The starting design was a nanobody (VHH) that met its target mainly through the CDR2 loop. The target was an Activator of Hsp90 ATPase homologue 1/2-like C-terminal domain-containing protein from Spirochaetia.

Target sequence: MNENDVVVRKTIEMNREQVFQAWLDTASMAKWFCPIPGGRSEVQCDASVGGQFKIDMIAPDGDTVPHWGIYKTIDPHELLEFTWNSPNASDTVVRIEFKAVNDGTELTLIHSGLDTEKGRNGHRDGWTSILERLSESLVAVG

Starting nanobody: QVQLVETGGGLVQPGGSLRLSCTASGFDVSLRTMTWYRQAPGKQRELVAVIYSVFGGENYTDSVRGRFTISRDNTKNMVYLQMNSLKPEDTAVYYCNVRKGDSWGQGTQVTVSS

Structure prediction before any mutation:
Amino acid sequence: MNENDVVVRKTIEMNREQVFQAWLDTASMAKWFCPIPGGRSEVQCDASVGGQFKIDMIAPDGDTVPHWGIYKTIDPHELLEFTWNSPNASDTVVRIEFKAVNDGTELTLIHSGLDTEKGRNGHRDGWTSILERLSESLVAVG
Amino acid sequence: QVQLVETGGGLVQPGGSLRLSCTASGFDVSLRTMTWYRQAPGKQRELVAVIYSVFGGENYTDSVRGRFTISRDNTKNMVYLQMNSLKPEDTAVYYCNVRKGDSWGQGTQVTVSS
Repeated sequence: MNENDVVVRKTIEMNREQVFQAWLDTASMAKWFCPIPGGRSEVQCDASVGGQFKIDMIAPDGDTVPHWGIYKTIDPHELLEFTWNSPNASDTVVRIEFKAVNDGTELTLIHSGLDTEKGRNGHRDGWTSILERLSESLVAVG
Repeated sequence: QVQLVETGGGLVQPGGSLRLSCTASGFDVSLRTMTWYRQAPGKQRELVAVIYSVFGGENYTDSVRGRFTISRDNTKNMVYLQMNSLKPEDTAVYYCNVRKGDSWGQGTQVTVSS
């Protein structure tokens, strides 16, 4: 873990299997994989090593920002790693570690390759919002 | 009601700098993709810069890339355009808006002339 990495950590009151699977379940991702309150995403993914994904993050007014990449590592319930490209990131890597804890799962997201402090701060804020929405999605009684 | 007030324009020599400000009310700039547009006399309004609603990304039309910087201050609900190395072709009225917004402010005039 390098000093210029973005690191966001969240404990989610759900088992590792369900937390991990949410990152590969397109119907689930559509609900939480957008940092904007009231926003959603449209997700296409080939959930295998070397597979491609595309995530369009959609604001409530329909404004859409594309994100895409390739899965590098899929270690079920333990580790997910993929490249991350968008208008805001080029040739970056996201690594997500899932650790079982007494109250559920400790998710650690590490985003490497962001060149500027502004880009790192923006992604720290964005991932924090996304992980909060993921937690709400998994533990909500809806 | 969405309202947008642009300030900071003026007369400047080629090579000079200006900082435009956009005060927004009726919505939260941190939740929207914000844009600067400009319109020269007799021309269509054109996109200049965008700051995205997600991850804080920025993009620019080619003619201003490297010279202009868009930014925002979420605590003041404001958007800025820092314009450096100004050229006569940058002369226009500048407007800010949400992307796809249909409510416009009066704009702020930027004139670059010797």

Residues are numbered sequentially along each chain, not by an antibody scheme. Every structure and outcome here came from a model's prediction, and none was measured in a lab.

In CDR2, the binder's F55 sat among target residues M57, H67, W84, H123, G126, W127 and I130, with V54 alongside on the target's P35, I36, M57 and V65. Three salt bridges flanked this patch, joining the binder's R32, R99 and E58 to the target's D61, D63 and K118, respectively. Each variant was made from the best design so far, called the template.

## Variant 1: positions 52 and 57

Substituting Y to V at position 52 and G to Q at position 57 sent computed binding far down. Y52 had rested on the target's V65 and P87, while G57 grazed its N88. The model could not place the variant reliably, and neither substitution could be singled out as the cause.

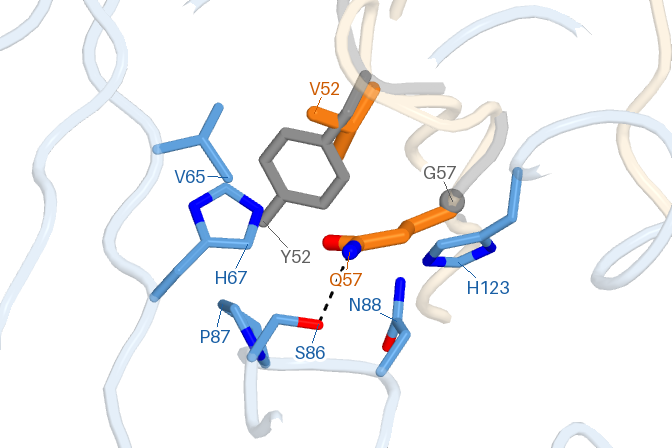
Y52V and G57Q near target V65, P87 and N88, with old side chains gray, new ones orange and target residues blue. Throughout, dashed lines are the polar contacts of just the one model drawn; some don't hold up in repeat predictions, and the text doesn't count them.

## Variant 2: position 99

With R to W at position 99, the nanobody was less likely to bind, by the model. This CDR3 arginine had formed a salt bridge with the target's D63, which the neutral tryptophan only brushed. The lost charge pair probably outweighed a new backbone hydrogen bond from the binder's T33 to D63.

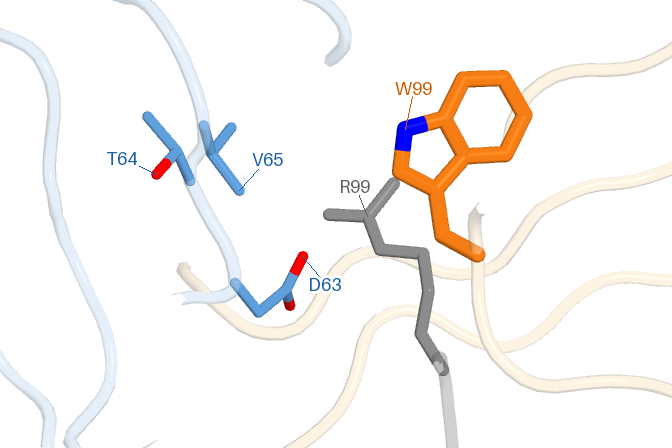
R99W beside target D63, T64 and V65.

## Variant 3: positions 53 and 54

Pairing S to R at position 53 with V to W at position 54 brought computed binding down sharply. S53 had touched the target's I36, and V54 had combined hydrophobic packing with a backbone hydrogen bond to its N88. No dependable complex emerged, perhaps because the much larger side chains crowded a close-fitting loop.

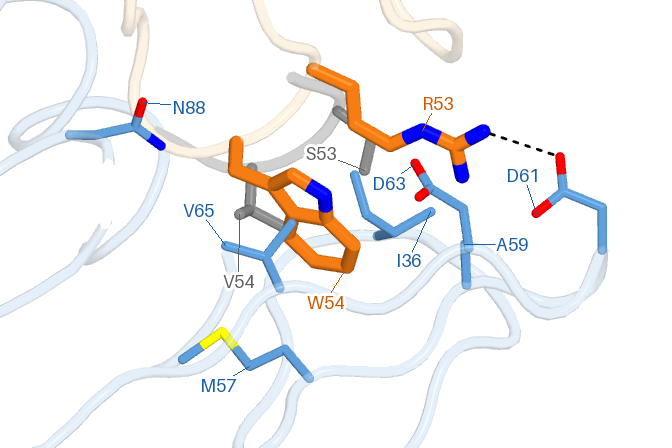
S53R and V54W among target I36, M57, D63 and V65.

## Variant 4: position 32

Changing R to F at position 32 left computed binding about level, so the template stayed. The ring still lay against the target's D61, without the salt bridge, and the binder's K100 gained contact with target D63. This CDR1 charge pair appeared to be dispensable.

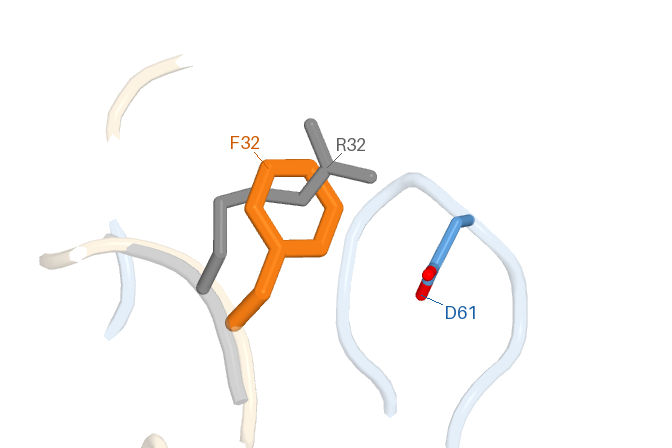
R32F next to target D61.

## Variant 5: positions 52 and 57

Together, Y to H at position 52 and G to Y at position 57 made the design more likely to bind, by the model, and it became the template. Where glycine had hardly reached the target, Y57 lay against V65, H67, S86, N88 and H123 and hydrogen bonded to H67, S86 and H123. Tyrosine suits such a mixed surface because it offers both a broad ring and a polar tip.

H52 kept contact with the target's V65, gave up P87 and hydrogen bonded to D63. The binder's T33 and R99 gained hydrogen bonds to target D61, while V54 lost touch with target I36. The improvement belonged to the pair of substitutions, since neither was made alone.

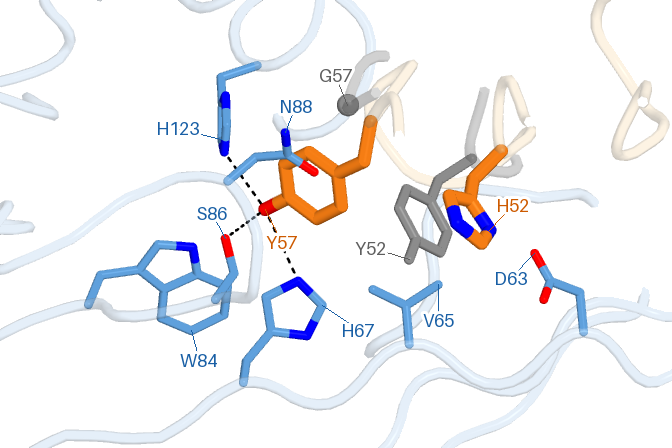
Y52H and G57Y with target D63, V65, H67, S86 and H123.

## Variant 6: position 55

After F to Y at position 55, computed binding went far down. The phenylalanine had occupied a largely hydrophobic pocket that included the target's W84, W127 and I130. The variant had no trustworthy placement, which suggested that the pocket lacked room or a polar partner for one added hydroxyl.

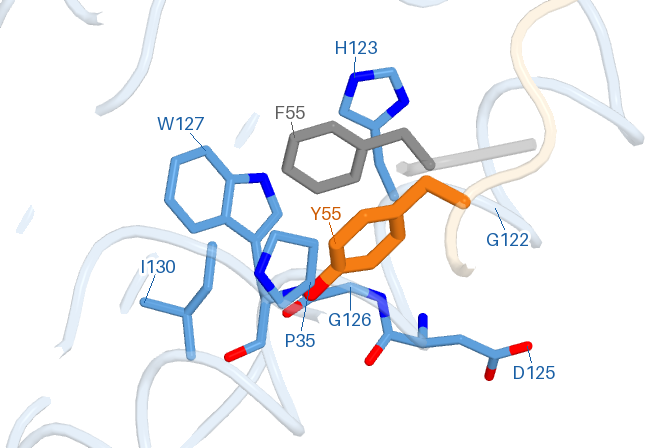
F55Y laid onto the template's pose, near target H123, G126, W127 and I130.

## Variant 7: position 57

The substitution Y to D at position 57 left the nanobody far less likely to bind, by the model, and its position on the target became uncertain. Short, charged aspartate probably could neither cover the target's V65 nor reproduce tyrosine's hydrogen bonds to H67, S86 and H123.

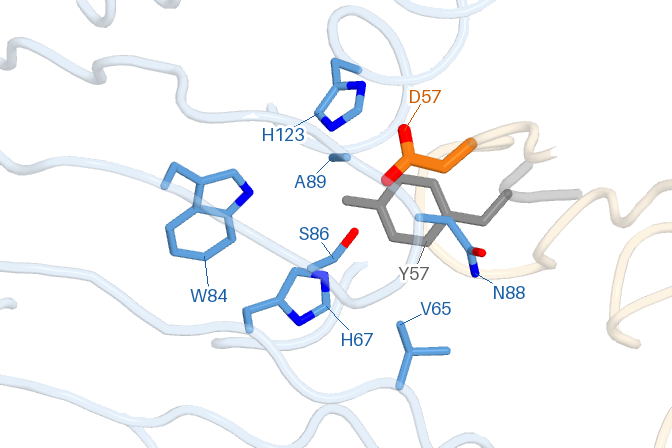
Y57D facing target V65, H67, S86 and H123.

## Variant 8: positions 32 and 57

Combining R to E at position 32 with Y to R at position 57 drove computed binding steeply down, with no reliable complex. The first put a negative charge where arginine had paired with the target's D61, and the second removed the ring beside its H67 and H123. Either could have contributed.

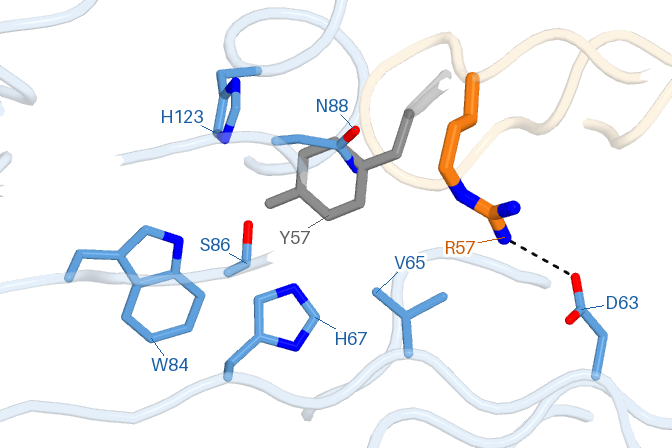
Y57R near target D63, V65, H67 and H123.

## Variant 9: position 53

Exchanging S to K at position 53 made binding much less likely, by the model. Serine had fitted against the target's I36, whereas the lysine variant found no clear fit. Although the target's acidic D61 and D63 were nearby, size plausibly mattered more here than complementary charge, consistent with the arginine in variant 3.

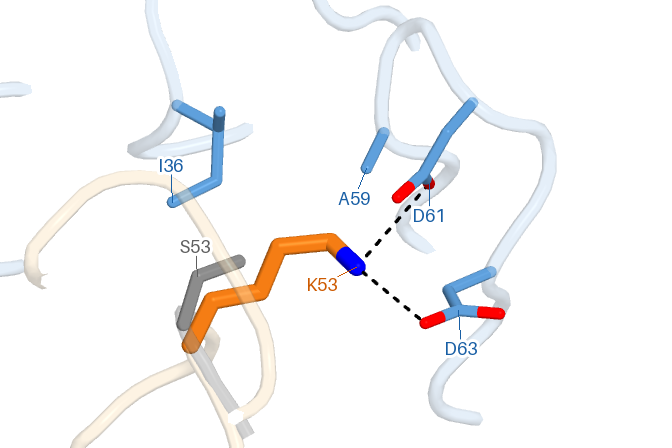
S53K beside target I36, A59, D61 and D63.

## Variant 10: position 58

With E to R at position 58, computed binding fell a long way. In the template, E58 made a salt bridge with the target's K118 and a backbone hydrogen bond to its N88. The variant could not be placed with confidence, presumably because attraction to the lysine had given way to repulsion.

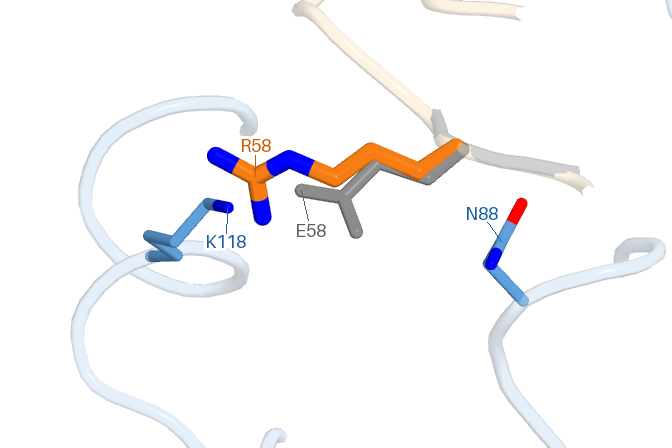
E58R laid onto the template's pose, beside target N88 and K118.

## Variant 11: position 55

The variant carrying F to L at position 55 was far less likely to bind, by the model, and had no settled pose. Leucine kept the hydrophobic character but lacked the flat ring that had met the target's H67, W84 and H123. Taken with the tyrosine result, this implied a pocket selective for both shape and polarity.

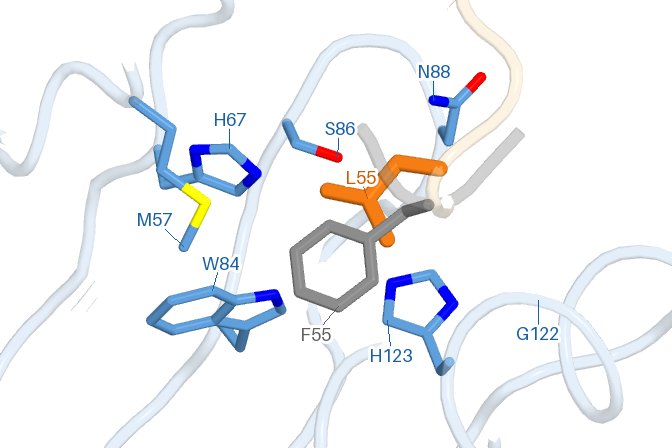
F55L among target M57, H67, W84 and H123.

## Variant 12: positions 57 and 99

Making Y to R at position 57 alongside R to K at position 99 took computed binding far down and left the complex unresolved. R99 had touched the target's D61 and D63 and hydrogen bonded to the D61 backbone. Lysine preserved its charge, making the loss of Y57 the likelier cause, though this variant did not separate the two.

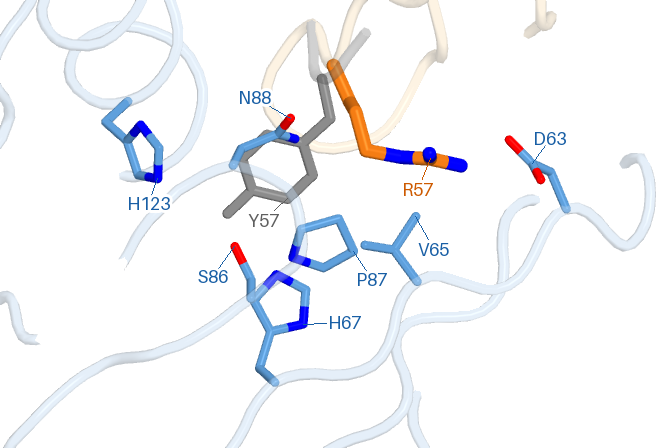
Y57R with target V65, H67, S86, P87 and H123.

## Variant 13: position 58

Going from E to Q at position 58 also lowered computed binding greatly. Glutamine has nearly the shape of glutamate but cannot form the salt bridge with the target's K118, and no convincing pose remained. Repulsion alone therefore seemed an incomplete explanation for variant 10: the negative charge itself appeared to matter.

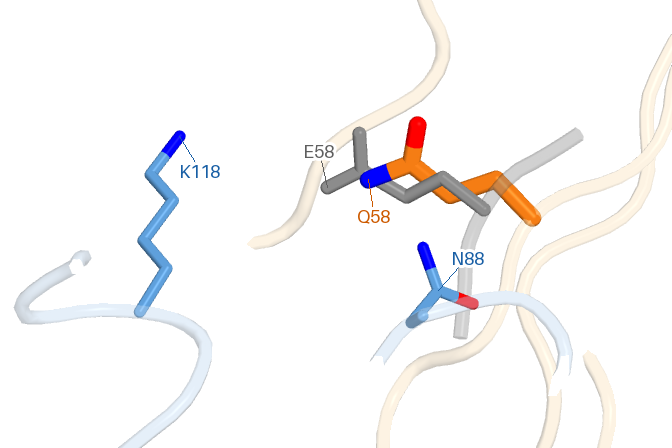
E58Q next to target N88 and K118.

## Variant 14: position 57

Substituting Y to F at position 57 made the nanobody much less likely to bind, by the model. Only the hydroxyl was removed, yet the binder no longer had a definite placement. This pointed to tyrosine's hydrogen bonding with the target's H67, S86 and H123 as a major support of this template.

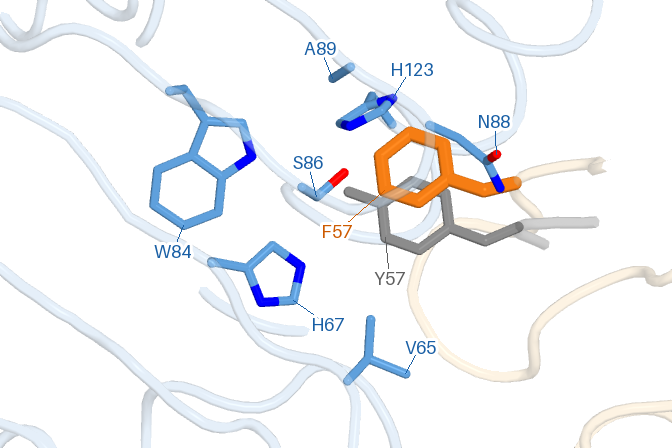
Y57F facing target H67, S86, N88 and H123.

## Variant 15: positions 31 and 33

Two CDR1 substitutions, L to F at position 31 and T to I at position 33, sent computed binding far down. F31 settled on the target's P37, which leucine had only skimmed. I33 still touched target D63 but lost threonine's hydrogen bonds to D61 and D63, and the binder's R99 lost its bond to the D61 backbone. The added packing apparently could not repay the disrupted polar network.

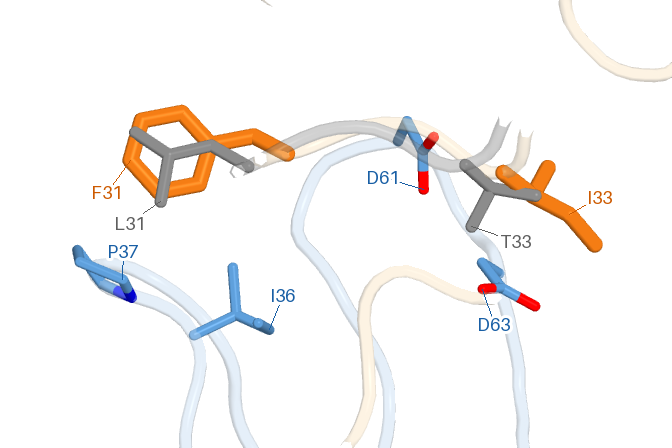
L31F and T33I near target I36, P37, D61 and D63.

## Variant 16: position 57

With Y to W at position 57, the model judged binding far less likely and gave no firm pose. Tryptophan is aromatic and can donate a hydrogen bond, but it is bulkier and holds its donor elsewhere. It probably could not match tyrosine's fit to the target's H67, S86 and H123.

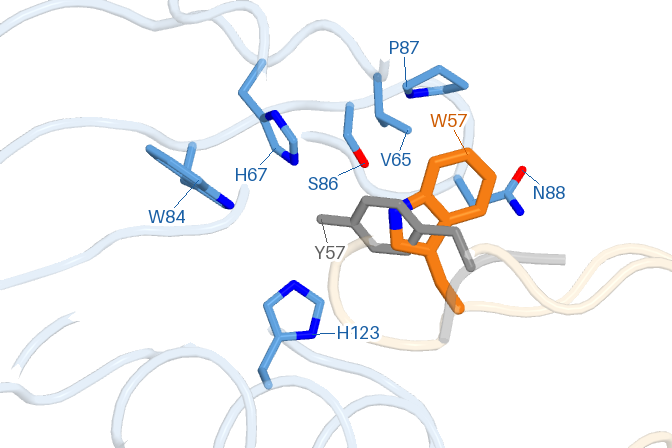
Y57W among target V65, H67, W84, S86 and H123.

## Variant 17: positions 28 and 57

Introducing D to T at position 28 and Y to G at position 57 pulled computed binding down heavily, with no reliable placement. D28 had made no lasting target contact, so removing tyrosine's packing and hydrogen bonds was the more plausible cause. Glycine had allowed a pose in the starting design, but there it came with Y52 and D28.

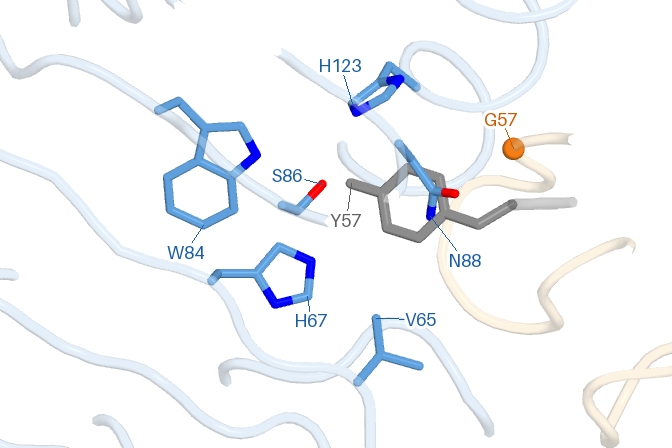
Y57G near target V65, H67, S86 and H123.

## Variant 18: position 52

On changing H to R at position 52, computed binding went up, and the substitution was kept. Histidine had hydrogen bonded to the target's D63 and touched V65. Arginine instead formed a salt bridge with D63 and a hydrogen bond to the target's T64 backbone. Its reach and charge seemed to outweigh the packing lost there and between the binder's T33 and D63.

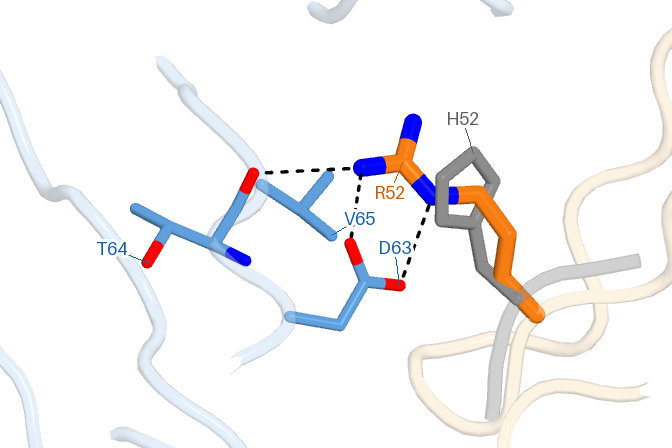
H52R beside target D63, T64 and V65.

## The resulting design

Variant 18 was the best overall, differing from the start by Y to R at position 52 and G to Y at position 57. By the model, it was far more likely to bind than the starting design, and its interface was predicted with confidence.

Final nanobody: QVQLVETGGGLVQPGGSLRLSCTASGFDVSLRTMTWYRQAPGKQRELVAVIRSVFGYENYTDSVRGRFTISRDNTKNMVYLQMNSLKPEDTAVYYCNVRKGDSWGQGTQVTVSS

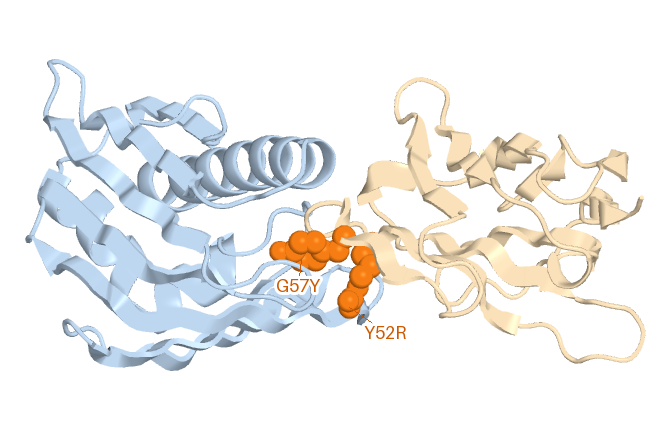
The final complex, with the target pale blue, the binder pale orange and the changed side chains, R52 and Y57, as orange spheres.

## What this target wanted

The predictions favored an interface carried by CDR2. They preferred phenylalanine at binder position 55 for the hydrophobic pocket, and tyrosine at 57 to hydrogen bond with the target's H67, S86 and H123. Complementary charges flanked these rings, with arginine at 52 facing target D63 and glutamate at 58 facing target K118.

Around that core, the model favored small serine at 53 and arginine at 99. Valine at 54 and threonine at 33 also looked worth keeping, although each was changed only in a pair. Position 32 tolerated phenylalanine in the starting design.

The predictions argued against long side chains at 53, removing the negative charge at 58, and disturbing the polar contacts with the target's D61 and D63. They also warned against treating similar residues as interchangeable in the core, where one hydroxyl added at 55 or removed at 57 sent computed binding far down.